Designing an antibody Fv against ribosomal protein eL27

The target is eL27, a protein of the large ribosomal subunit, here from therian mammals.

Target sequence: MGKFMKPGKVALVLAGHYSGGKAIIMKNIDDGTSDRPYSHSLVAGIDCYPRKAIAAMGKKKIAKRSKIKSFVTVYNYNHLMPTRYSVDIPLNKTVISKDVFRDPALKRKARREVKVKFEERYKTGKNKWFFQKLWF

The site consists mostly of loops and strands, and brings together the target's N-terminal region, a central stretch and its C-terminal tail. The binder is an antibody Fv with heavy and light variable domains.

Starting design: VH: EVQLVESGGGLVQPGGSLRLSCAASGFSISSYDLSWVRQAPGKGLEWVSLIEKENGATYYADSVKGRFTISRDNSKNTLYLQMNSLRAEDTAVYYCARDEVTDDYAFSDVWGQGTLVTVSS VL: DIQMTQSPSSLSASVGDRVTITCQASQDISSPLNWYQQKPGKAPKLLIYDASSLYTGVPSRFSGSGSGTDFTFTISSLQPEDIATYYCQQSLTTRSTFGQGTKVEIK

A model of the two together, with the target as the first chain:
Amino acid sequence: MGKFMKPGKVALVLAGHYSGGKAIIMKNIDDGTSDRPYSHSLVAGIDCYPRKAIAAMGKKKIAKRSKIKSFVTVYNYNHLMPTRYSVDIPLNKTVISKDVFRDPALKRKARREVKVKFEERYKTGKNKWFFQKLWF
Amino acid sequence: EVQLVESGGGLVQPGGSLRLSCAASGFSISSYDLSWVRQAPGKGLEWVSLIEKENGATYYADSVKGRFTISRDNSKNTLYLQMNSLRAEDTAVYYCARDEVTDDYAFSDVWGQGTLVTVSS
Amino acid sequence: DIQMTQSPSSLSASVGDRVTITCQASQDISSPLNWYQQKPGKAPKLLIYDASSLYTGVPSRFSGSGSGTDFTFTISSLQPEDIATYYCQQSLTTRSTFGQGTKVEIK
């Protein structure tokens, strides 16, 4: 059907637990695998979005409102709606890979890597749209 | 001067094919997303297809998917739309547009004049 | 796909009138919403992007507002050269969609 989404592209999640959320494409598996014989994507996304903070709030309240809960999972291409937007958040591809699903400890490490990078980027004020929750 | 000029429109029978061209001047098409938007006579604007800058990812409206192919030739600074298996409902003026895309918003700031495609027996 | 519904489909107003056009998205799109003007026989022309930002060279009588699902386009004082059809477009997703258009005429 043409070239698929480049890593770094933001997609909307259309199905599953994280439906309504935004995710970044990490890797595409266009031809499928023996256990997933369809096109699918490894994604890293936001589960719990940060809340708005204002300069009048104290440091402790701002820090609490800036917390992000992340996820790492795989979706069928049909469960993702590509957006026009990409982010250049530097996620470590050796940590965030399909291999993490074989080991709960690796999966926790991957989610932590995503969380740390997302929170770092959020604090800069860049990519504001990515960190805003869409209401379905 | 930044400009897009479409060509290749014309009269074609149902089931036929046409290739539209969109020649760009004053900017490099490799630096922008590029889109095709059509407008049937007396009707509104309908997005048709998009090709993204750099890696060339392509997207299509459901009404044309499988029949139309968007492509570009960066060396000729030209965008193309190959239209196959044409139907009467494909009759429209076809515009190409240059899309500006940032982290937070996207819009079409440069449009061609349009080229008419008529699909009729 | 995300559907965009404009209201009204047409309107007629006098020179100097305030004109308001609305656009509703079928789901929350945040703020990436654009407004285009199209005069008969011409290509569309960008007026407003990202809901409320005025494109370069566009007169200040044009404005936009809204976020989420409900968006408004306003001409503060209608001029004869503003006779045109106006379209909203969501640009959140790659499969961008336009409203059906609003035709603006002078009485």

Residues are numbered sequentially along each chain, not by an antibody scheme. Nothing here is measured experimentally; structures and binding effects alike are computational predictions.

In the starting model, heavy Asp33 and Asp99 form salt bridges with target Arg84, while heavy Glu52 and Glu54 pair with target Lys9 and Lys6, respectively. CDR-L3 runs along target Met81 to Tyr85, and light Asp28 meets the tail. Each variant is made from the best design so far, called the template.

1. The variant with heavy N55G and A57T, modelled in complex with the target, is seemingly no different as a binder. Heavy Asn55 makes a backbone hydrogen bond to target Lys3 and rests against Lys6, and glycine keeps neither contact. Heavy Thr57 retains the alanine's packing with target Lys3, adds packing with Phe4, and hydrogen-bonds to the backbone of Gly2 and Phe4. The gains and losses may cancel, or these contacts may simply count for little. The starting design remains the template.

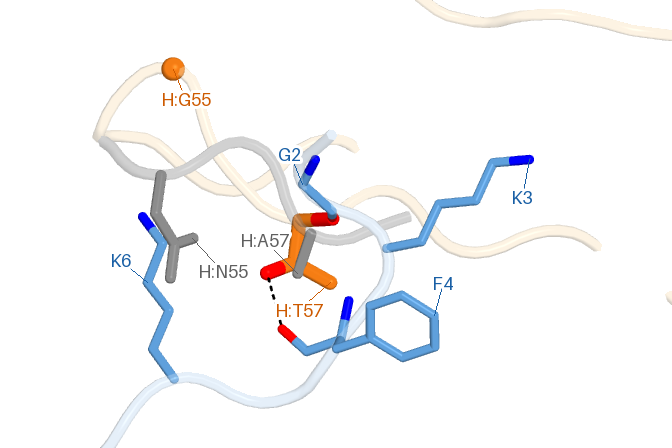
Heavy N55G and A57T beside target Gly2, Lys3, Phe4 and Lys6, with old side chains in gray, new ones in orange and target residues in blue. Only one of the repeated predictions is pictured each time, with dashes for its possible hydrogen bonds; some don't hold up in repeat predictions, and the text doesn't count them.

2. Against the target, the light T93F variant is predicted to perform better than the template. In CDR-L3, Thr93 packs only against target Met81, whereas phenylalanine also reaches Leu12 and Thr83. The larger ring probably covers a mostly nonpolar patch that threonine cannot span. Backbone hydrogen bonds also appear elsewhere, from heavy Asp103 to target Trp129 and from light Asp28 to target Trp135. This variant becomes the template.

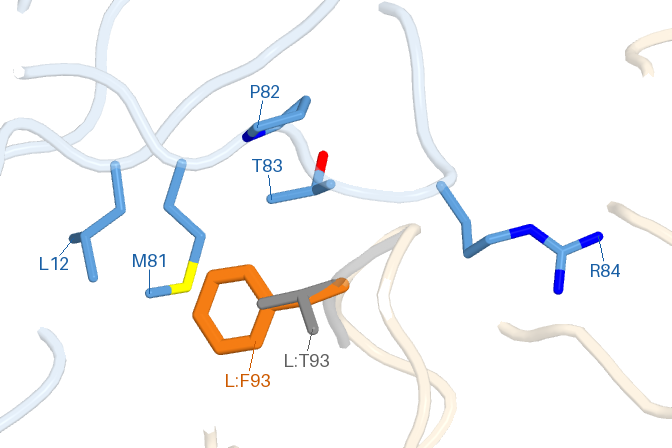
Light T93F with target Leu12, Met81, Pro82, Thr83 and Arg84.

3. The light P32R variant is compared with the template, and its computed binding is judged better. Pro32, in CDR-L1, lies against target Tyr85. Arginine keeps that contact and extends to target Trp129, while light Leu92 gains packing with target Thr83. Arginine's long chain and flat, charged end are well suited to aromatic rings, which may explain why it fits here even on a basic target. The change is carried forward.

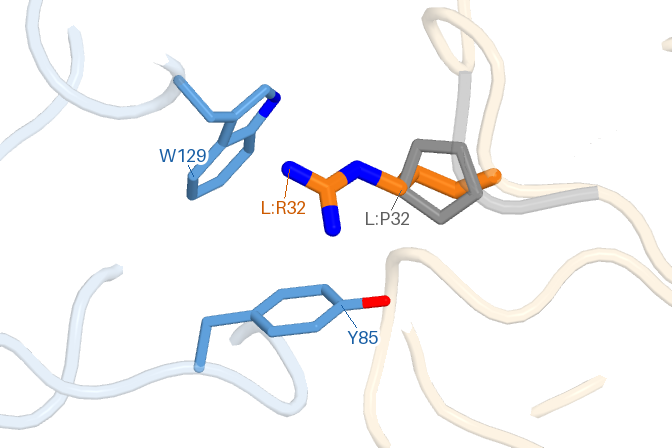
Light P32R with target Tyr85 and Trp129.

4. If heavy G56L and light D28K are made, binding is expected to be poorer. Heavy Gly56, in CDR-H2, only grazes target Lys3, and leucine finds no lasting contact. Light Asp28 packs with target Leu134 and Trp135 and hydrogen-bonds to the Trp135 backbone; lysine keeps just the Trp135 packing. Heavy Ala106 also loses its backbone hydrogen bond to target Tyr85. A looser hold on the tail is a plausible cause, but replacing a loop glycine could cost something too. Neither change is kept.

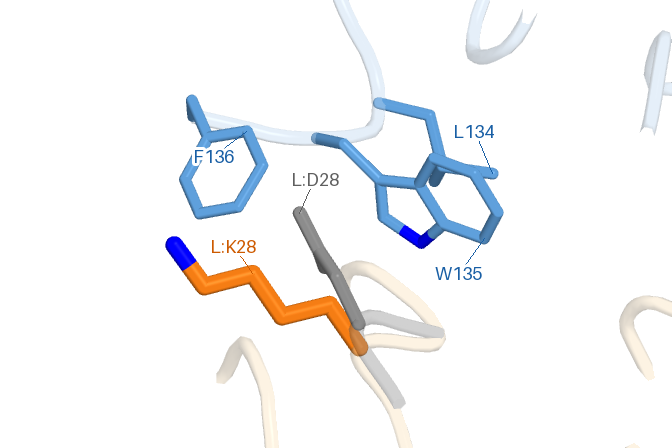
Light D28K with target Leu134, Trp135 and Phe136.

5. With heavy A57S, the modelled association with the target seems to hold. In the current template, this CDR-H2 alanine only brushes target Lys3 and Phe4. Serine adds a hydrogen bond to the Phe4 backbone, but such a bond may do little more than replace one made with water. The template keeps alanine.

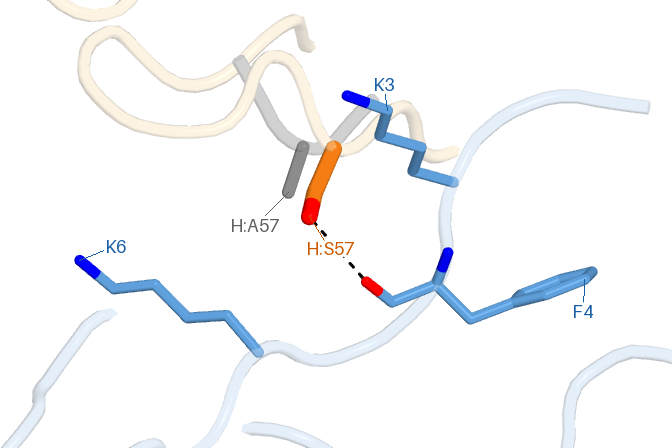
Heavy A57S with target Lys3, Phe4 and Lys6.

6. Against the template, heavy D33E and D103T are predicted to leave binding about the same. In CDR-H1, Glu33 preserves the salt bridge to target Arg84, suggesting that either acid length can serve. In CDR-H3, Thr103 skims target Tyr85, Ser86 and Asn127 just as aspartate does. Elsewhere, heavy Val101 gains packing with target Arg84, and heavy Glu54 loses its bridge to target Lys6. The template stays as it is.

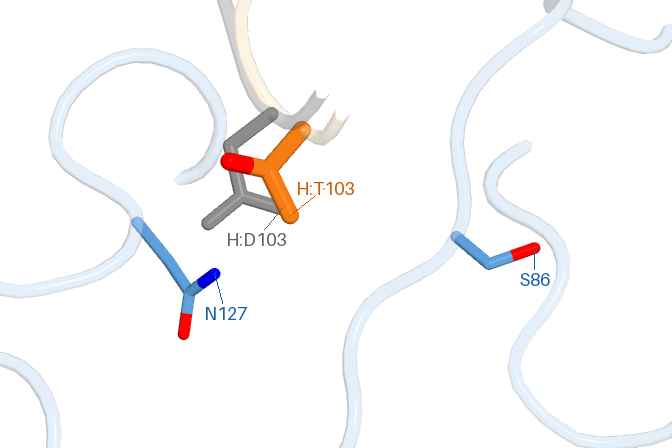
Heavy D103T with target Ser86 and Asn127.

7. The variant with heavy G56I and A57D, modelled on the target, is seemingly a weaker binder. The original CDR-H2 residues make glancing contacts, Gly56 with target Lys3 and Ala57 with target Lys3 and Phe4. Neither replacement engages the target steadily, and the bridge from heavy Glu54 to target Lys6 disappears. That bridge is also lost in variant 6 without a net penalty, so it is unlikely to be the whole explanation. A branched residue in place of glycine may strain the turn, though the aspartate could also be responsible. Both changes are dropped.

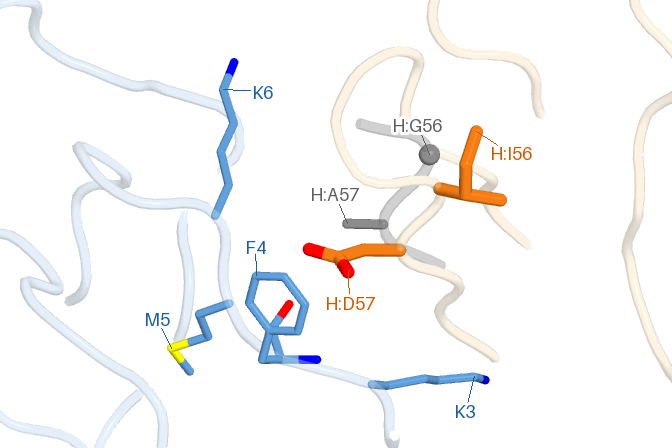
Heavy G56I and A57D with target Lys3, Phe4, Met5 and Lys6.

8. The heavy D104N variant is predicted to perform on par with the template. This CDR-H3 position has only marginal contact with target Tyr85, whether as an acid or an amide, so its charge appears to matter little. Heavy Asn55 loses its packing against target Lys6 at no evident cost. The change is not adopted.

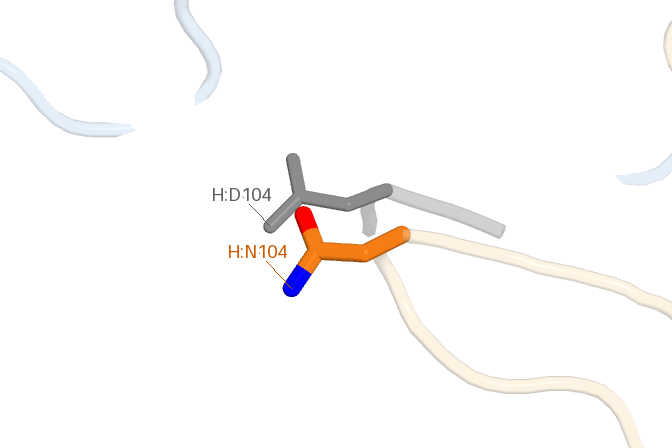
Heavy D104N, with no target residue near enough to be drawn.

9. The heavy L50E variant is set against the template, and its predicted binding is judged far worse. Leu50, in CDR-H2, packs against target Arg84, and glutamate trades that packing for a salt bridge. The arginine also gains packing from heavy Val101 and a hydrogen bond from light Ser96, while light Thr94 loses its packing with target Thr83. These contacts alone do not explain so large a drop. Heavy Asp33 and Asp99 already pair with the arginine, so another acid probably crowds like charges together and is costly to shield from water. Leucine stays.

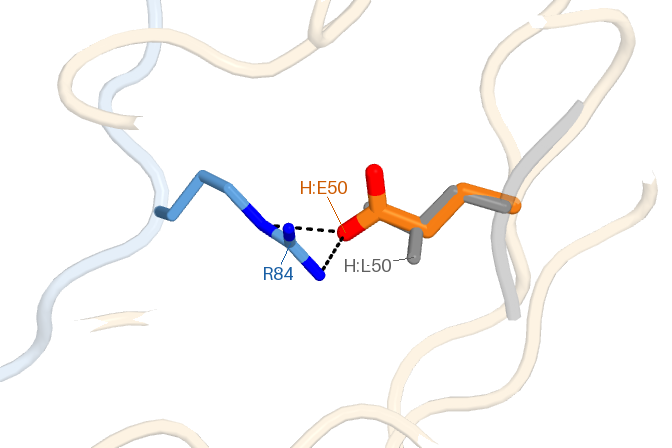
Heavy L50E with target Arg84.

10. If heavy E54Q is made, binding is expected to be comparable. Glu54, in CDR-H2, forms a salt bridge with target Lys6, whereas neutral glutamine has no persistent partner. The bridge seems to contribute little, as is common for charge pairs that water can easily reach. The template is unchanged.

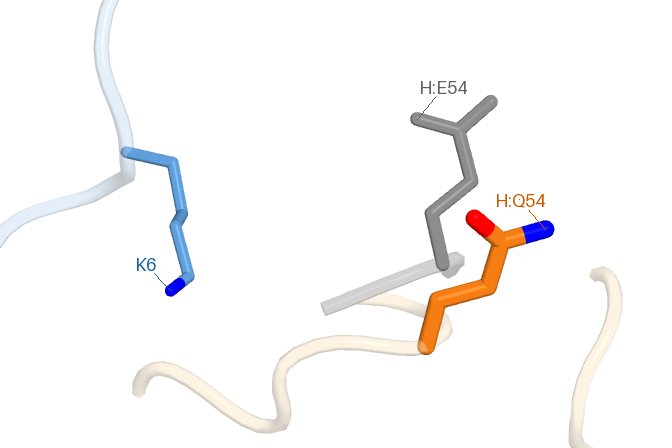
Heavy E54Q with target Lys6.

11. With heavy D103E and light T94V, the computed association with the target seems to improve. Heavy Glu103 stays at the fringe, faintly contacting target Tyr85 and Asn127 but no longer Ser86. In CDR-L3, Val94 keeps threonine's backbone-to-backbone hydrogen bond with target Pro82 and its packing along Pro82, Thr83 and Arg84, giving up only the side-chain hydrogen bond to the Pro82 backbone. Heavy Val101 also gains packing with target Arg84. A nonpolar side chain of threonine's shape may suit light position 94 better, but neither change is tested alone, so neither can take the credit. Both enter the template.

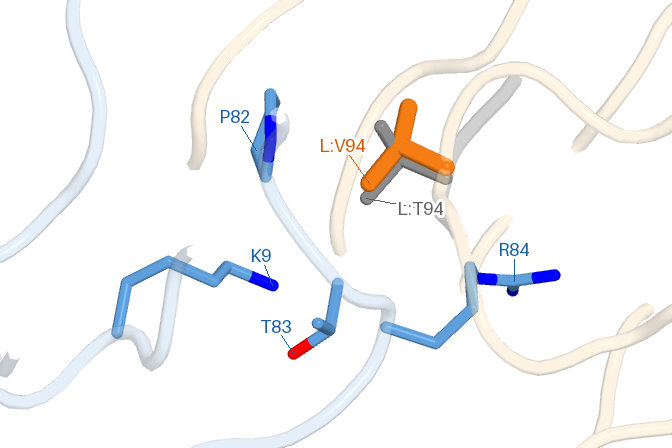
Light T94V with target Lys9, Pro82, Thr83 and Arg84.

12. Against the template, heavy E52S and light D28R are predicted to make a poorer binder. Serine in CDR-H2 removes the salt bridge from heavy Glu52 to target Lys9. Light Arg28 makes a backbone hydrogen bond to target Trp135 and leans on Phe136, but lacks aspartate's side-chain hydrogen bond and its packing with Leu134 and Trp135. New packing of heavy Glu54 with target Lys6, and of light Gln27 with target Trp135, apparently does not compensate. Each change removes an acid facing a basic protein, and either could account for the loss. Neither is retained.

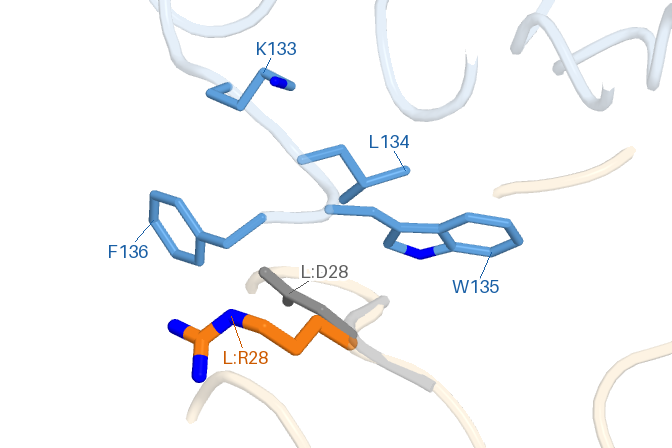
Light D28R with target Lys133, Leu134, Trp135 and Phe136.

13. The heavy E54Q variant, now modelled on the template from variant 11, is seemingly no different as a binder. Once again the salt bridge to target Lys6 goes and glutamine forms no stable contact in its place, which supports the view that this pair is dispensable. The template keeps glutamate.

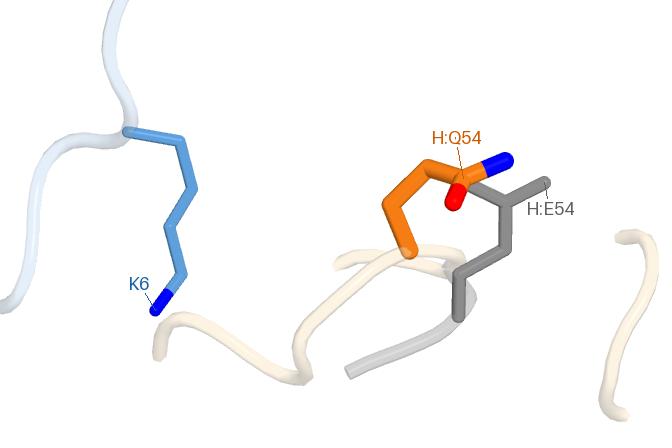
Heavy E54Q beside target Lys6.

14. The variant with heavy V101W and E103Q is predicted to perform worse than the template. In CDR-H3, Val101 sits against target Arg84, and Glu103 lightly touches target Tyr85 and Asn127. Neither replacement holds a contact. Heavy Leu50 also loses its packing with target Arg84, and heavy Ala106 loses both its packing and its backbone hydrogen bond with target Tyr85, although light Arg32 gains a hydrogen bond to that tyrosine. Tryptophan may be too bulky and displace its neighbours, but its effect cannot be separated from the glutamine's. Both changes are discarded.

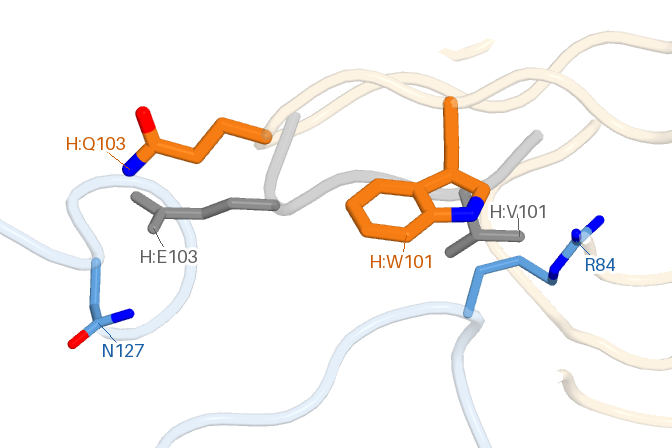
Heavy V101W and E103Q with target Arg84 and Asn127.

The best design overall is variant 11, which carries heavy D103E and light P32R, T93F and T94V. It is predicted to bind far better than the starting design, and its interface is modelled with confidence.

Final design: VH: EVQLVESGGGLVQPGGSLRLSCAASGFSISSYDLSWVRQAPGKGLEWVSLIEKENGATYYADSVKGRFTISRDNSKNTLYLQMNSLRAEDTAVYYCARDEVTEDYAFSDVWGQGTLVTVSS VL: DIQMTQSPSSLSASVGDRVTITCQASQDISSRLNWYQQKPGKAPKLLIYDASSLYTGVPSRFSGSGSGTDFTFTISSLQPEDIATYYCQQSLFVRSTFGQGTKVEIK

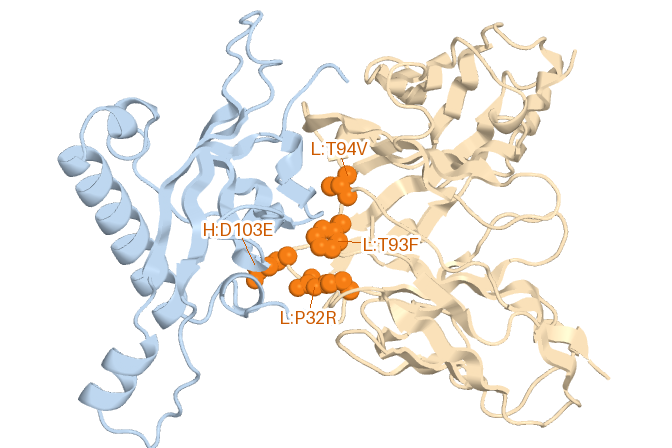
The whole final complex, with the target in pale blue, the binder in pale orange and the side chains that differ from the start as orange spheres.

The predictions favor an interface centred on target Met81 to Tyr85. Target Arg84 is held by acids at heavy 33 and 99 and by nonpolar packing from heavy Leu50, Val101 and Ala106. Backbone groups of light Ser91, Leu92 and Val94 and heavy Ala106 hydrogen-bond to the same stretch. Around this core, the models prefer an aromatic ring at light 93 over target Leu12 and Met81, and arginine at light 32 against target Tyr85 and Trp129. Valine at light 94 and glutamate at heavy 103 are favored as a pair.

The predictions also favor keeping light Asp28 at the target's tail, heavy Glu52 opposite target Lys9, and glycine at heavy 56, although that evidence comes from paired changes. They are largely indifferent to the charge at heavy 54 and 104, and to an added hydroxyl at heavy 57. The clearest thing to avoid is another acid at heavy 50, even though it forms a salt bridge. With less certainty, the models also disfavor bulk at heavy 56 or 101, an acid at heavy 57, and a positive charge at light 28.